A tryptophan in a loop is the landmark of this site on a YwqH-like family protein from Bacillaceae. The rest of the site is largely helical, a long stretch of hydrophobic side chains mixed with polar and charged ones. The binder is a minibinder of 63 residues. Every complex here is a computed model, and every binding outcome is a prediction drawn from those models, not a measurement.

Target sequence: MQENQMLIASLNREKAVLQSQIQANLEKIQRLRQAKTNIAHEQGEFWSQKRLISEPDLSSAWIGKHANEFKNIRTNVEQSYMAINTQQVENILSDIEQKIAQLESINNGYSNSIASINYQISLL

Starting binder: MTEEQLEKLAAIIASMILNGEPPSPEEEEAFYNLLKAAEKGDTFVRKFRKVVKEIKEEEEDDS

Backbone model:
């Protein structure tokens, strides 16, 4: 009677767990994609403020130690903006893309396990 | 902007005032713009770090 029915019931429970895990990962992927979009938007807003570093252009009549020190501070802040925009932002976006790919690979494995379970059930 | 850079900017402003050479309106605008740019950079970095922290915390949900 009951051995095939009990085994099929157990396999269906295992499949339901895998399906739930796939759904949880799809929700994580969606949040990661939204974070990527939000970071790209914030990057654009951040970069649009770069002009603040160099404007207004100060007249050549402002020279001397204070002017040179201020110019050096402007240069350092501009270099920091460039490093943030290119190195820090692109690294985080790359990390998000790698995590999405990892979750997709995990879900592909879960889908293969479900296919195997379905085949096992079909033989019973 | 680093704390050291902020101290240097403040020292420049203070020295100009103490020497009877307060910043012109144009120089004052340049100082404010630089401070605003630094503040926006710091705000942006904090938002990044928050996102990175949230991503790392999601990686621990298999236990």
């Amino acid at each position: 009677m009951q051995e095939n029915q009990m085994l099929i019931a157990s396999l269906n429970r295992e499949k339901a767990v895998l399906q739930s895990q796939i759904q949880a990962n799809l929700e994580k992927i969606q949040r990661l994609r939204q974070a990527k979009t939000n970071i790209a938007h914030e990057q654009g807003e951040f970069w649009s403020q770069k002009r603040l570093i160099s404007e207004p252009d100060l007249s050549s009549a402002w020279i001397g130690k204070h002017a040179n020190e201020f110019k050096n501070i402007r240069t350092n802040v501009e270099q920091s903006y460039m490093a943030i925009n290119t190195q820090q932002v692109e690294n985080i976006l790359s990390d998000i893309e790698q995590k999405i790919a990892q979750l997709e690979s995990i879900n592909n494995g879960y889908s293969n396990s479900i296919a195997s379970i379905n085949y096992q059930i079909s033989l019973l | 902007m680093t704390e050291e850079q902020l101290e240097k900017l403040a020292a420049i402003i203070a020295s100009m005032i103490l020497n009877g050479e307060p910043p012109s309106p144009e120089e004052e605008e340049a100082f404010y713009n630089l401070l605003k740019a630094a503040e926006k950079g710091d705000t942006f970095v904090r938002k990044f770090r928050k996102v990175v922290k949230e991503i790392k915390e999601e990686e621990e949900d298999d236990s």

The binder's short first helix lies against the target's Trp62, His66 and Phe70, while its long second helix runs from the target loop around Pro56 to Ile96 and Arg31. Each trial makes one or two swaps in the incumbent, the best binder so far, and is compared with it.

Is predicted binding gained or reduced with E58Y?

Neither; it is about unchanged. The binder's Glu58 forms a salt bridge with target Arg31, and tyrosine packs against that arginine instead. A new salt bridge between binder Asp62 and target Lys99 may help offset the loss. The starting design remains the incumbent.

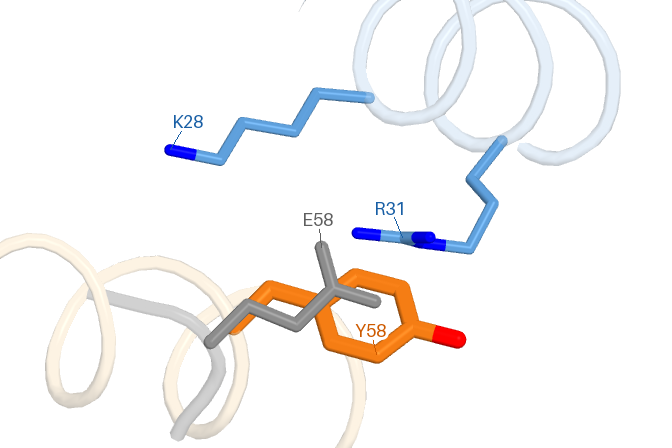
E58Y beside target Lys28 and Arg31, with the old side chain in gray, the new one in orange and the target's residues in blue. Each close-up shows one of several predicted models, with close polar atoms joined by dashes; the text follows the consensus of the predictions, so the two can differ.

Do Q5N and A30I together improve predicted recognition of the target?

No, it worsens greatly, and the pair is dropped. Binder Gln5 only grazes target Ile73 and Asn76, whereas Ala30 nestles against target Pro56, Leu58 and Phe70. The variant cannot be placed reliably on the target. Branched isoleucine may be too large for the alanine's space, though neither swap is tested alone.

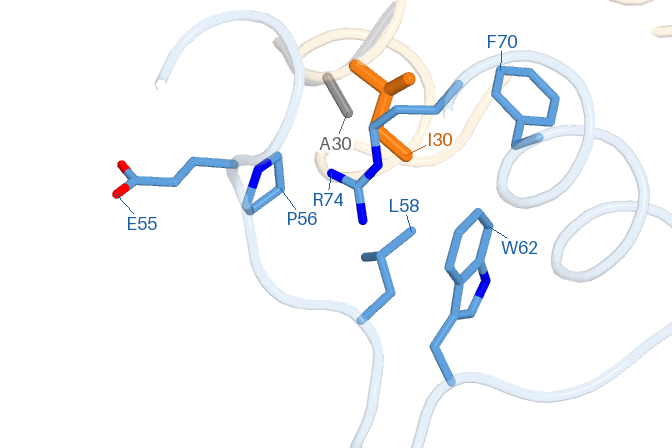
A30I among target Pro56, Leu58, Trp62 and Phe70.

Say we engineer F31L into the binder. Gain, loss, or no real change in predicted binding?

Loss. Binder Phe31 lies against target Trp62 and Phe70, but leucine reaches only Phe70, and binder Glu26 slips off target Leu58. Leucine is still hydrophobic, so the ring's size and flat face probably matter here. The phenylalanine stays.

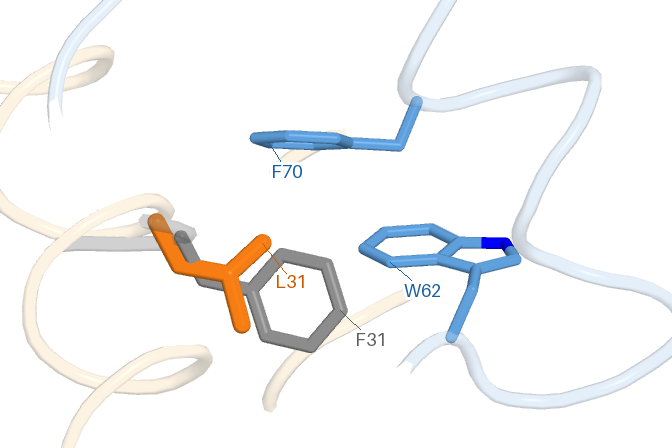
F31L with target Trp62 and Phe70.

What is the predicted verdict on E26I with A30F?

Strongly detrimental, so neither is kept. In the incumbent, Glu26 and Ala30 both rest on target Pro56 and Leu58, and the variant has no dependable bound pose. Both pairs that enlarge the binder's Ala30 fare badly, which suggests crowding there, although E26I may share the blame.

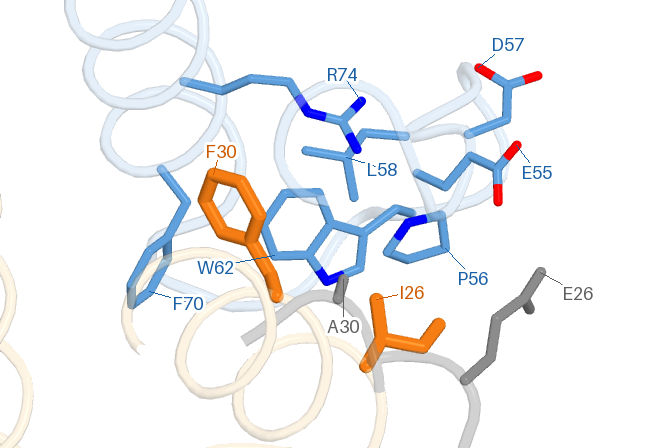
E26I and A30F near target Pro56, Asp57, Leu58 and Phe70.

Would E59A be expected to hurt the binder's grip on the target?

No, predicted binding holds about steady. Binder Glu59 has no consistent partner, and alanine merely brushes target Lys99, so there seems little to lose or gain. Binder Ala37 leaves target Leu52 at no apparent cost. The incumbent stands.

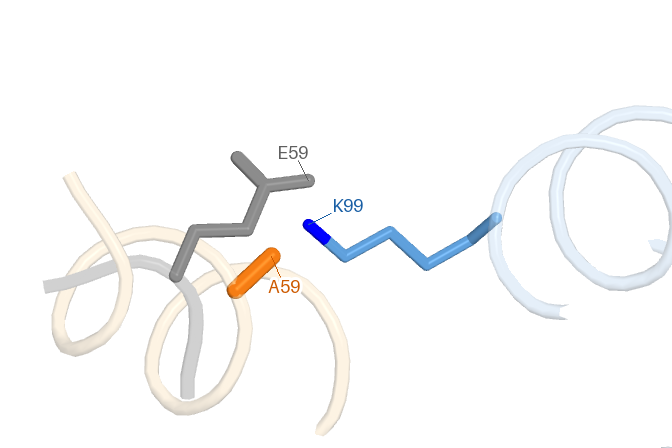
E59A next to target Lys99.

With K36P and K47V, is predicted binding stronger or weaker?

Much weaker, and both are discarded. Binder Lys36 leans on target Leu52 and Lys47 forms a salt bridge with target Glu42; the variant yields no trustworthy complex. Proline lacks the backbone hydrogen a helix needs and may kink this one, while valine cannot form a salt bridge. Either could be responsible.

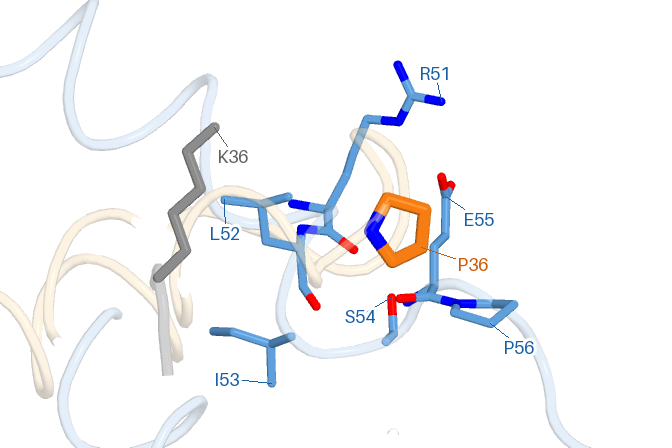
K36P near target Leu52, Ile53 and Pro56, with the variant laid onto the earlier design's pose.

Is modelled binding gained or reduced with N33S?

Reduced. Binder Asn33 packs against target Leu52 and hydrogen-bonds to the backbone of target Glu55. Serine keeps the packing but loses the bond, probably because it is too short to reach the loop. The asparagine is retained.

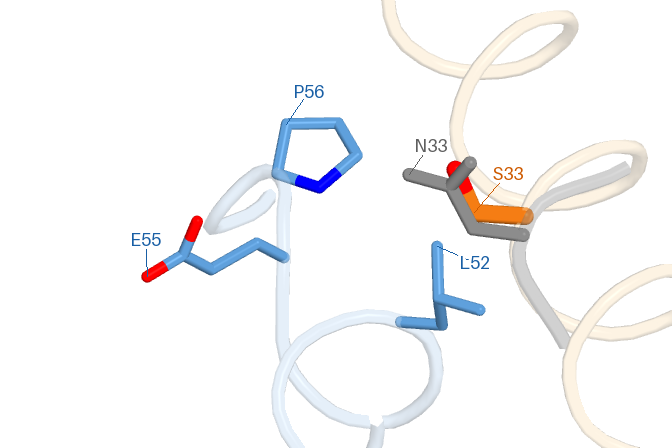
N33S with target Leu52, Glu55 and Pro56.

Do I12N and V51T confer better recognition in the model?

No, predicted recognition worsens, and the incumbent stays. Binder Ile12 covers target His66, Glu69 and Phe70, whereas asparagine touches Ile73 instead. Threonine keeps the contact that Val51 has with target Ile39. The binder also loses Ser15's hydrogen bond to target His66 and Glu26's hold on the loop. These changes cluster around position 12, hinting that a polar residue unsettles that end, but the swaps are not separated.

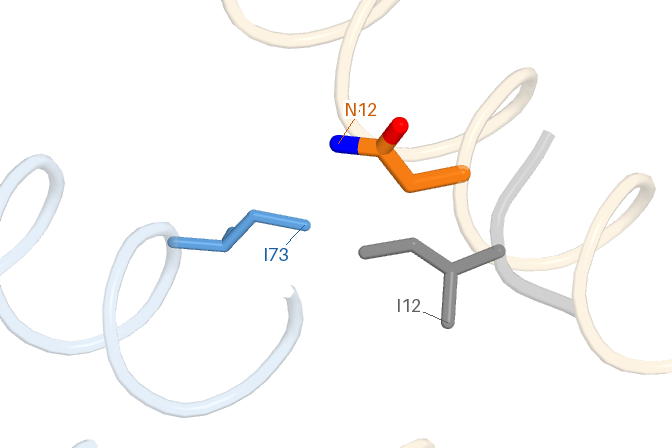
I12N beside target Ile73, with the old binder laid onto the new pose.

Suppose the binder carries E27Q. Does the prediction show gain, loss, or no real change?

A large gain, and this variant becomes the incumbent. Glutamine packs against target Leu58 and Trp62 just as glutamate does, and binder Ala37 loses touch with target Leu52, so the contacts do not explain the result. A plausible reason is that a neutral amide of the same length costs less to bury against hydrophobic groups than a charged carboxylate.

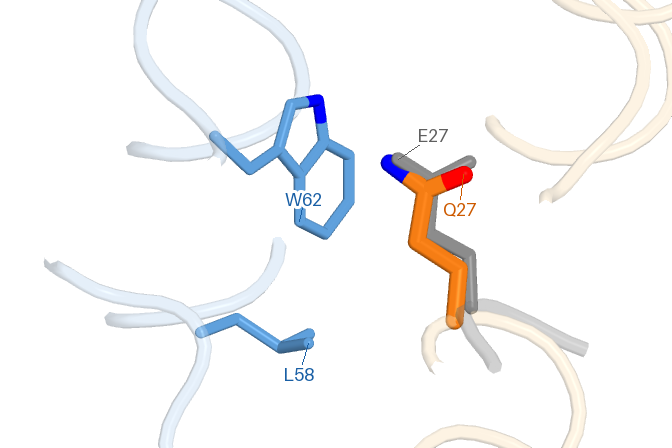
E27Q against target Leu58 and Trp62.

What verdict does the model give on I12M with E26K?

Neutral. Methionine keeps the binder's contact with target His66 and Phe70, trading Glu69 for Trp62. Lysine rests on target Pro56 and Leu58 as glutamate does and adds a hydrogen bond to the backbone of Asp57. The extra bond brings the pair no clear advantage, and neither swap is carried forward.

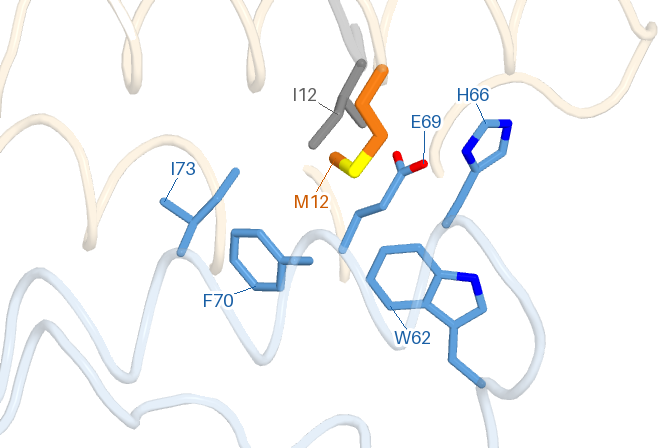
I12M among target Trp62, His66, Glu69 and Phe70.

Would L9M with I55V hurt the binder's predicted grip?

No, it should stay much the same. Methionine takes over binder Leu9's place on target Phe70. Binder Ile55 packs against target Leu32, Ile92 and Ile96, while the smaller valine only skims Leu32 and Ile96. Binder Glu59 now meets target Lys99, perhaps compensating for the looser fit. The incumbent is unchanged.

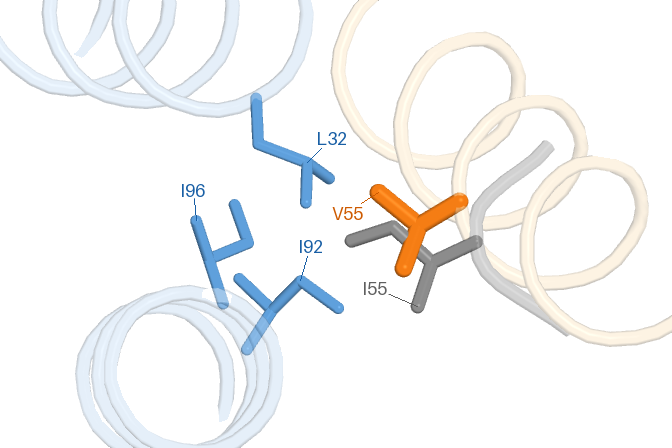
I55V near target Leu32, Ile92 and Ile96.

Which word fits the predicted binding of F31S, stronger or weaker?

Weaker, so it is set aside. Serine loses target Trp62 and scarcely reaches Phe70. Nearby, binder Glu26 comes off target Pro56 and Gln27 off Leu58, and a new contact between binder Met1 and target Val77 does not make up the difference. As with leucine, removing the ring seems to loosen its neighbours too.

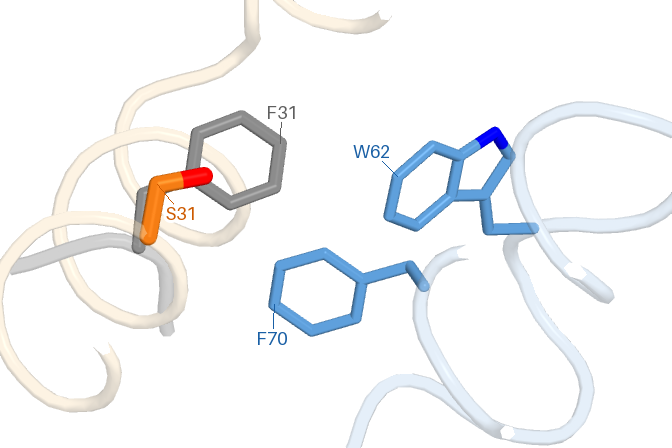
F31S with target Trp62 and Phe70.

Is computed binding gained or reduced with E26L and F44W?

Reduced, and the pair is not kept. Leucine makes the same loop contacts as binder Glu26. Tryptophan keeps most of binder Phe44's partners, exchanging target Gln43 for Asn85. The binder gains contacts with target Leu52 and Tyr81, but its Leu34 leaves target Ile53 and Ile73, and its Gln27 leaves Leu58. The larger ring may shift the helix, though E26L cannot be ruled out.

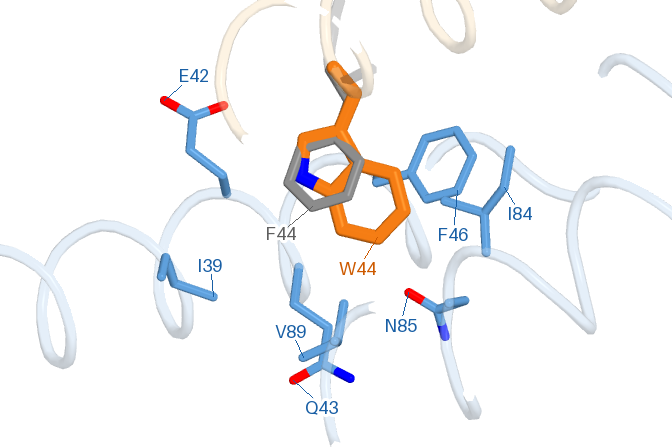
F44W among target Glu42, Phe46, Ile84, Asn85 and Val89.

Do Q27N and G41D improve modelled recognition of the target?

No, it becomes far worse, with no convincing pose, and both are rejected. Asparagine is shorter than binder Gln27 and may fall short of target Leu58 and Trp62. Binder Gly41 lies just within reach of target Phe46 and Tyr81, so aspartate could push bulk and charge against those rings. The trial cannot tell these explanations apart.

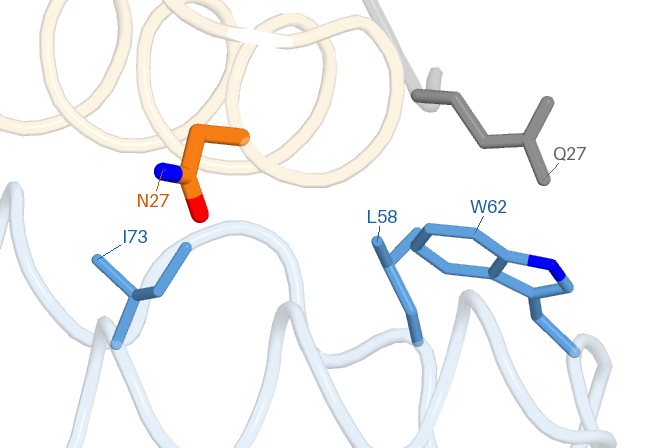
Q27N near target Leu58, Trp62 and Ile73, with the variant laid onto the earlier design's pose.

Say we build in K40L and F44M. Gain, loss, or no real change in expected binding?

Gain, and both join E27Q in the new incumbent. Binder Lys40 packs on target Gln49, and leucine extends this to Phe46. Methionine keeps target Glu42, Phe46 and Ile84 but gives up Gln43 and Val89. Binder Ala37 trades its backbone hydrogen bond to target Tyr81 for packing, Met1 reaches target Val77, and Val51 leaves target Ile39. Two nonpolar, adaptable side chains may fit better around the target's Phe46, but the credit belongs to the pair.

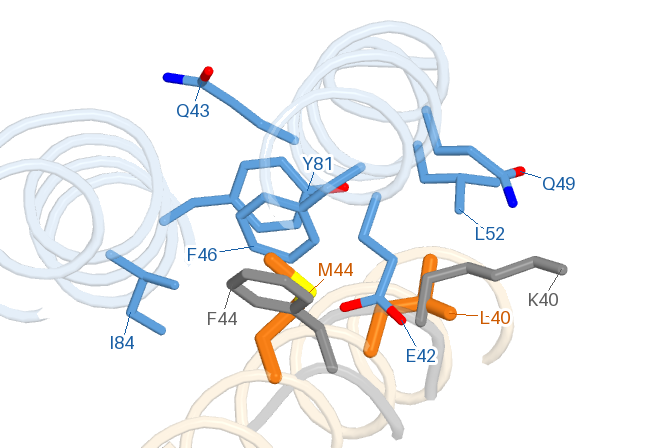
K40L and F44M with target Glu42, Phe46, Gln49 and Ile84.

What is the computed verdict on F31K with F48Y?

Strongly detrimental; the incumbent stays. Lysine loses target Trp62 and hardly meets Phe70, while binder Ile12 also leaves Trp62 and Glu26 leaves the loop. Tyrosine keeps binder Phe48's contacts with target Gln88 and Val89 but moves from Ile92 to Ile84. The earlier swaps at position 31 make the missing ring a likely cause, and the new charge or tyrosine's hydroxyl may add to the cost.

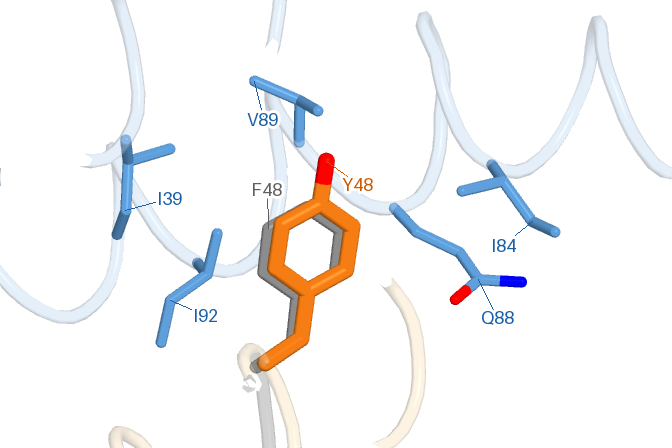
F48Y among target Ile84, Gln88, Val89 and Ile92.

Would I55W be predicted to hurt the binder's grip?

Yes, it would weaken the modelled binding, so it is dropped. In this incumbent, Ile55 packs against target Asp95, Ile96 and Lys99, and tryptophan retains only Lys99. Farther off, binder Met1 leaves target Val77 and Leu34 leaves target Ile53. Since the smaller valine is tolerated in its pair, excess bulk is the likely problem.

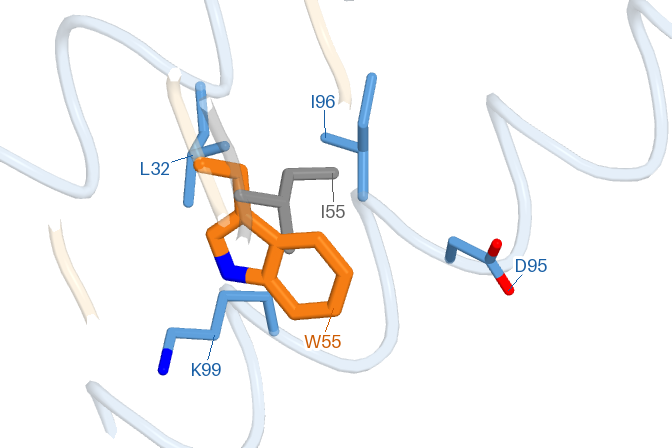
I55W near target Leu32, Asp95, Ile96 and Lys99.

The best design overall carries E27Q, K40L and F44M. Its predicted binding is far better than that of the start, and its interface is modelled with confidence.

Final binder: MTEEQLEKLAAIIASMILNGEPPSPEQEEAFYNLLKAAELGDTMVRKFRKVVKEIKEEEEDDS

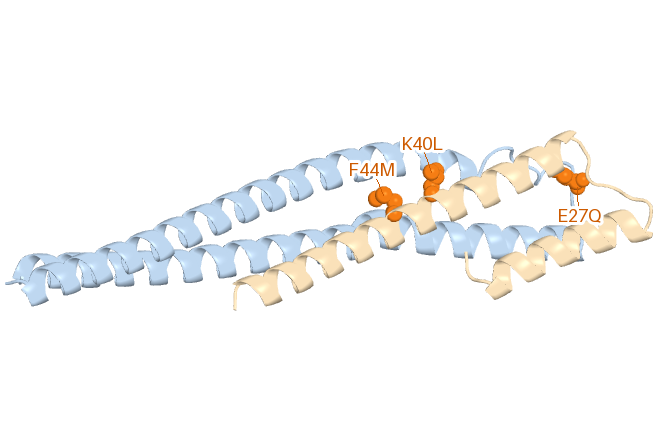
The whole final complex, with the target in pale blue, the binder in pale orange and the side chains that differ from the start as orange spheres.

What, then, does this target want from a binder?

The predictions favor close, uncharged packing around the target's Leu58, Trp62 and Phe70. On the binder, that means an aromatic ring at 31, glutamine rather than glutamate at 27, and an asparagine at 33 that reaches the loop backbone. Paired swaps also point to a small residue at 30 and a hydrophobic one at 12. Binder Leu34, never varied, sits in the middle of this hydrophobic surface.

Farther along, the predictions favor leucine at 40 together with methionine at 44 around target Phe46, and a modest aliphatic side chain at 55. Binder Phe48 covers target Val89 and Ile92, and Lys47 pairs with target Glu42, though neither is tested alone. Binder positions 58 and 59 appear tolerant.

They disfavor smaller replacements for the binder's Phe31 or Asn33, and tryptophan at 55. On the less certain evidence of pairs, they also argue against bulk at 30, tryptophan at 44, aspartate at 41 and proline within the long helix.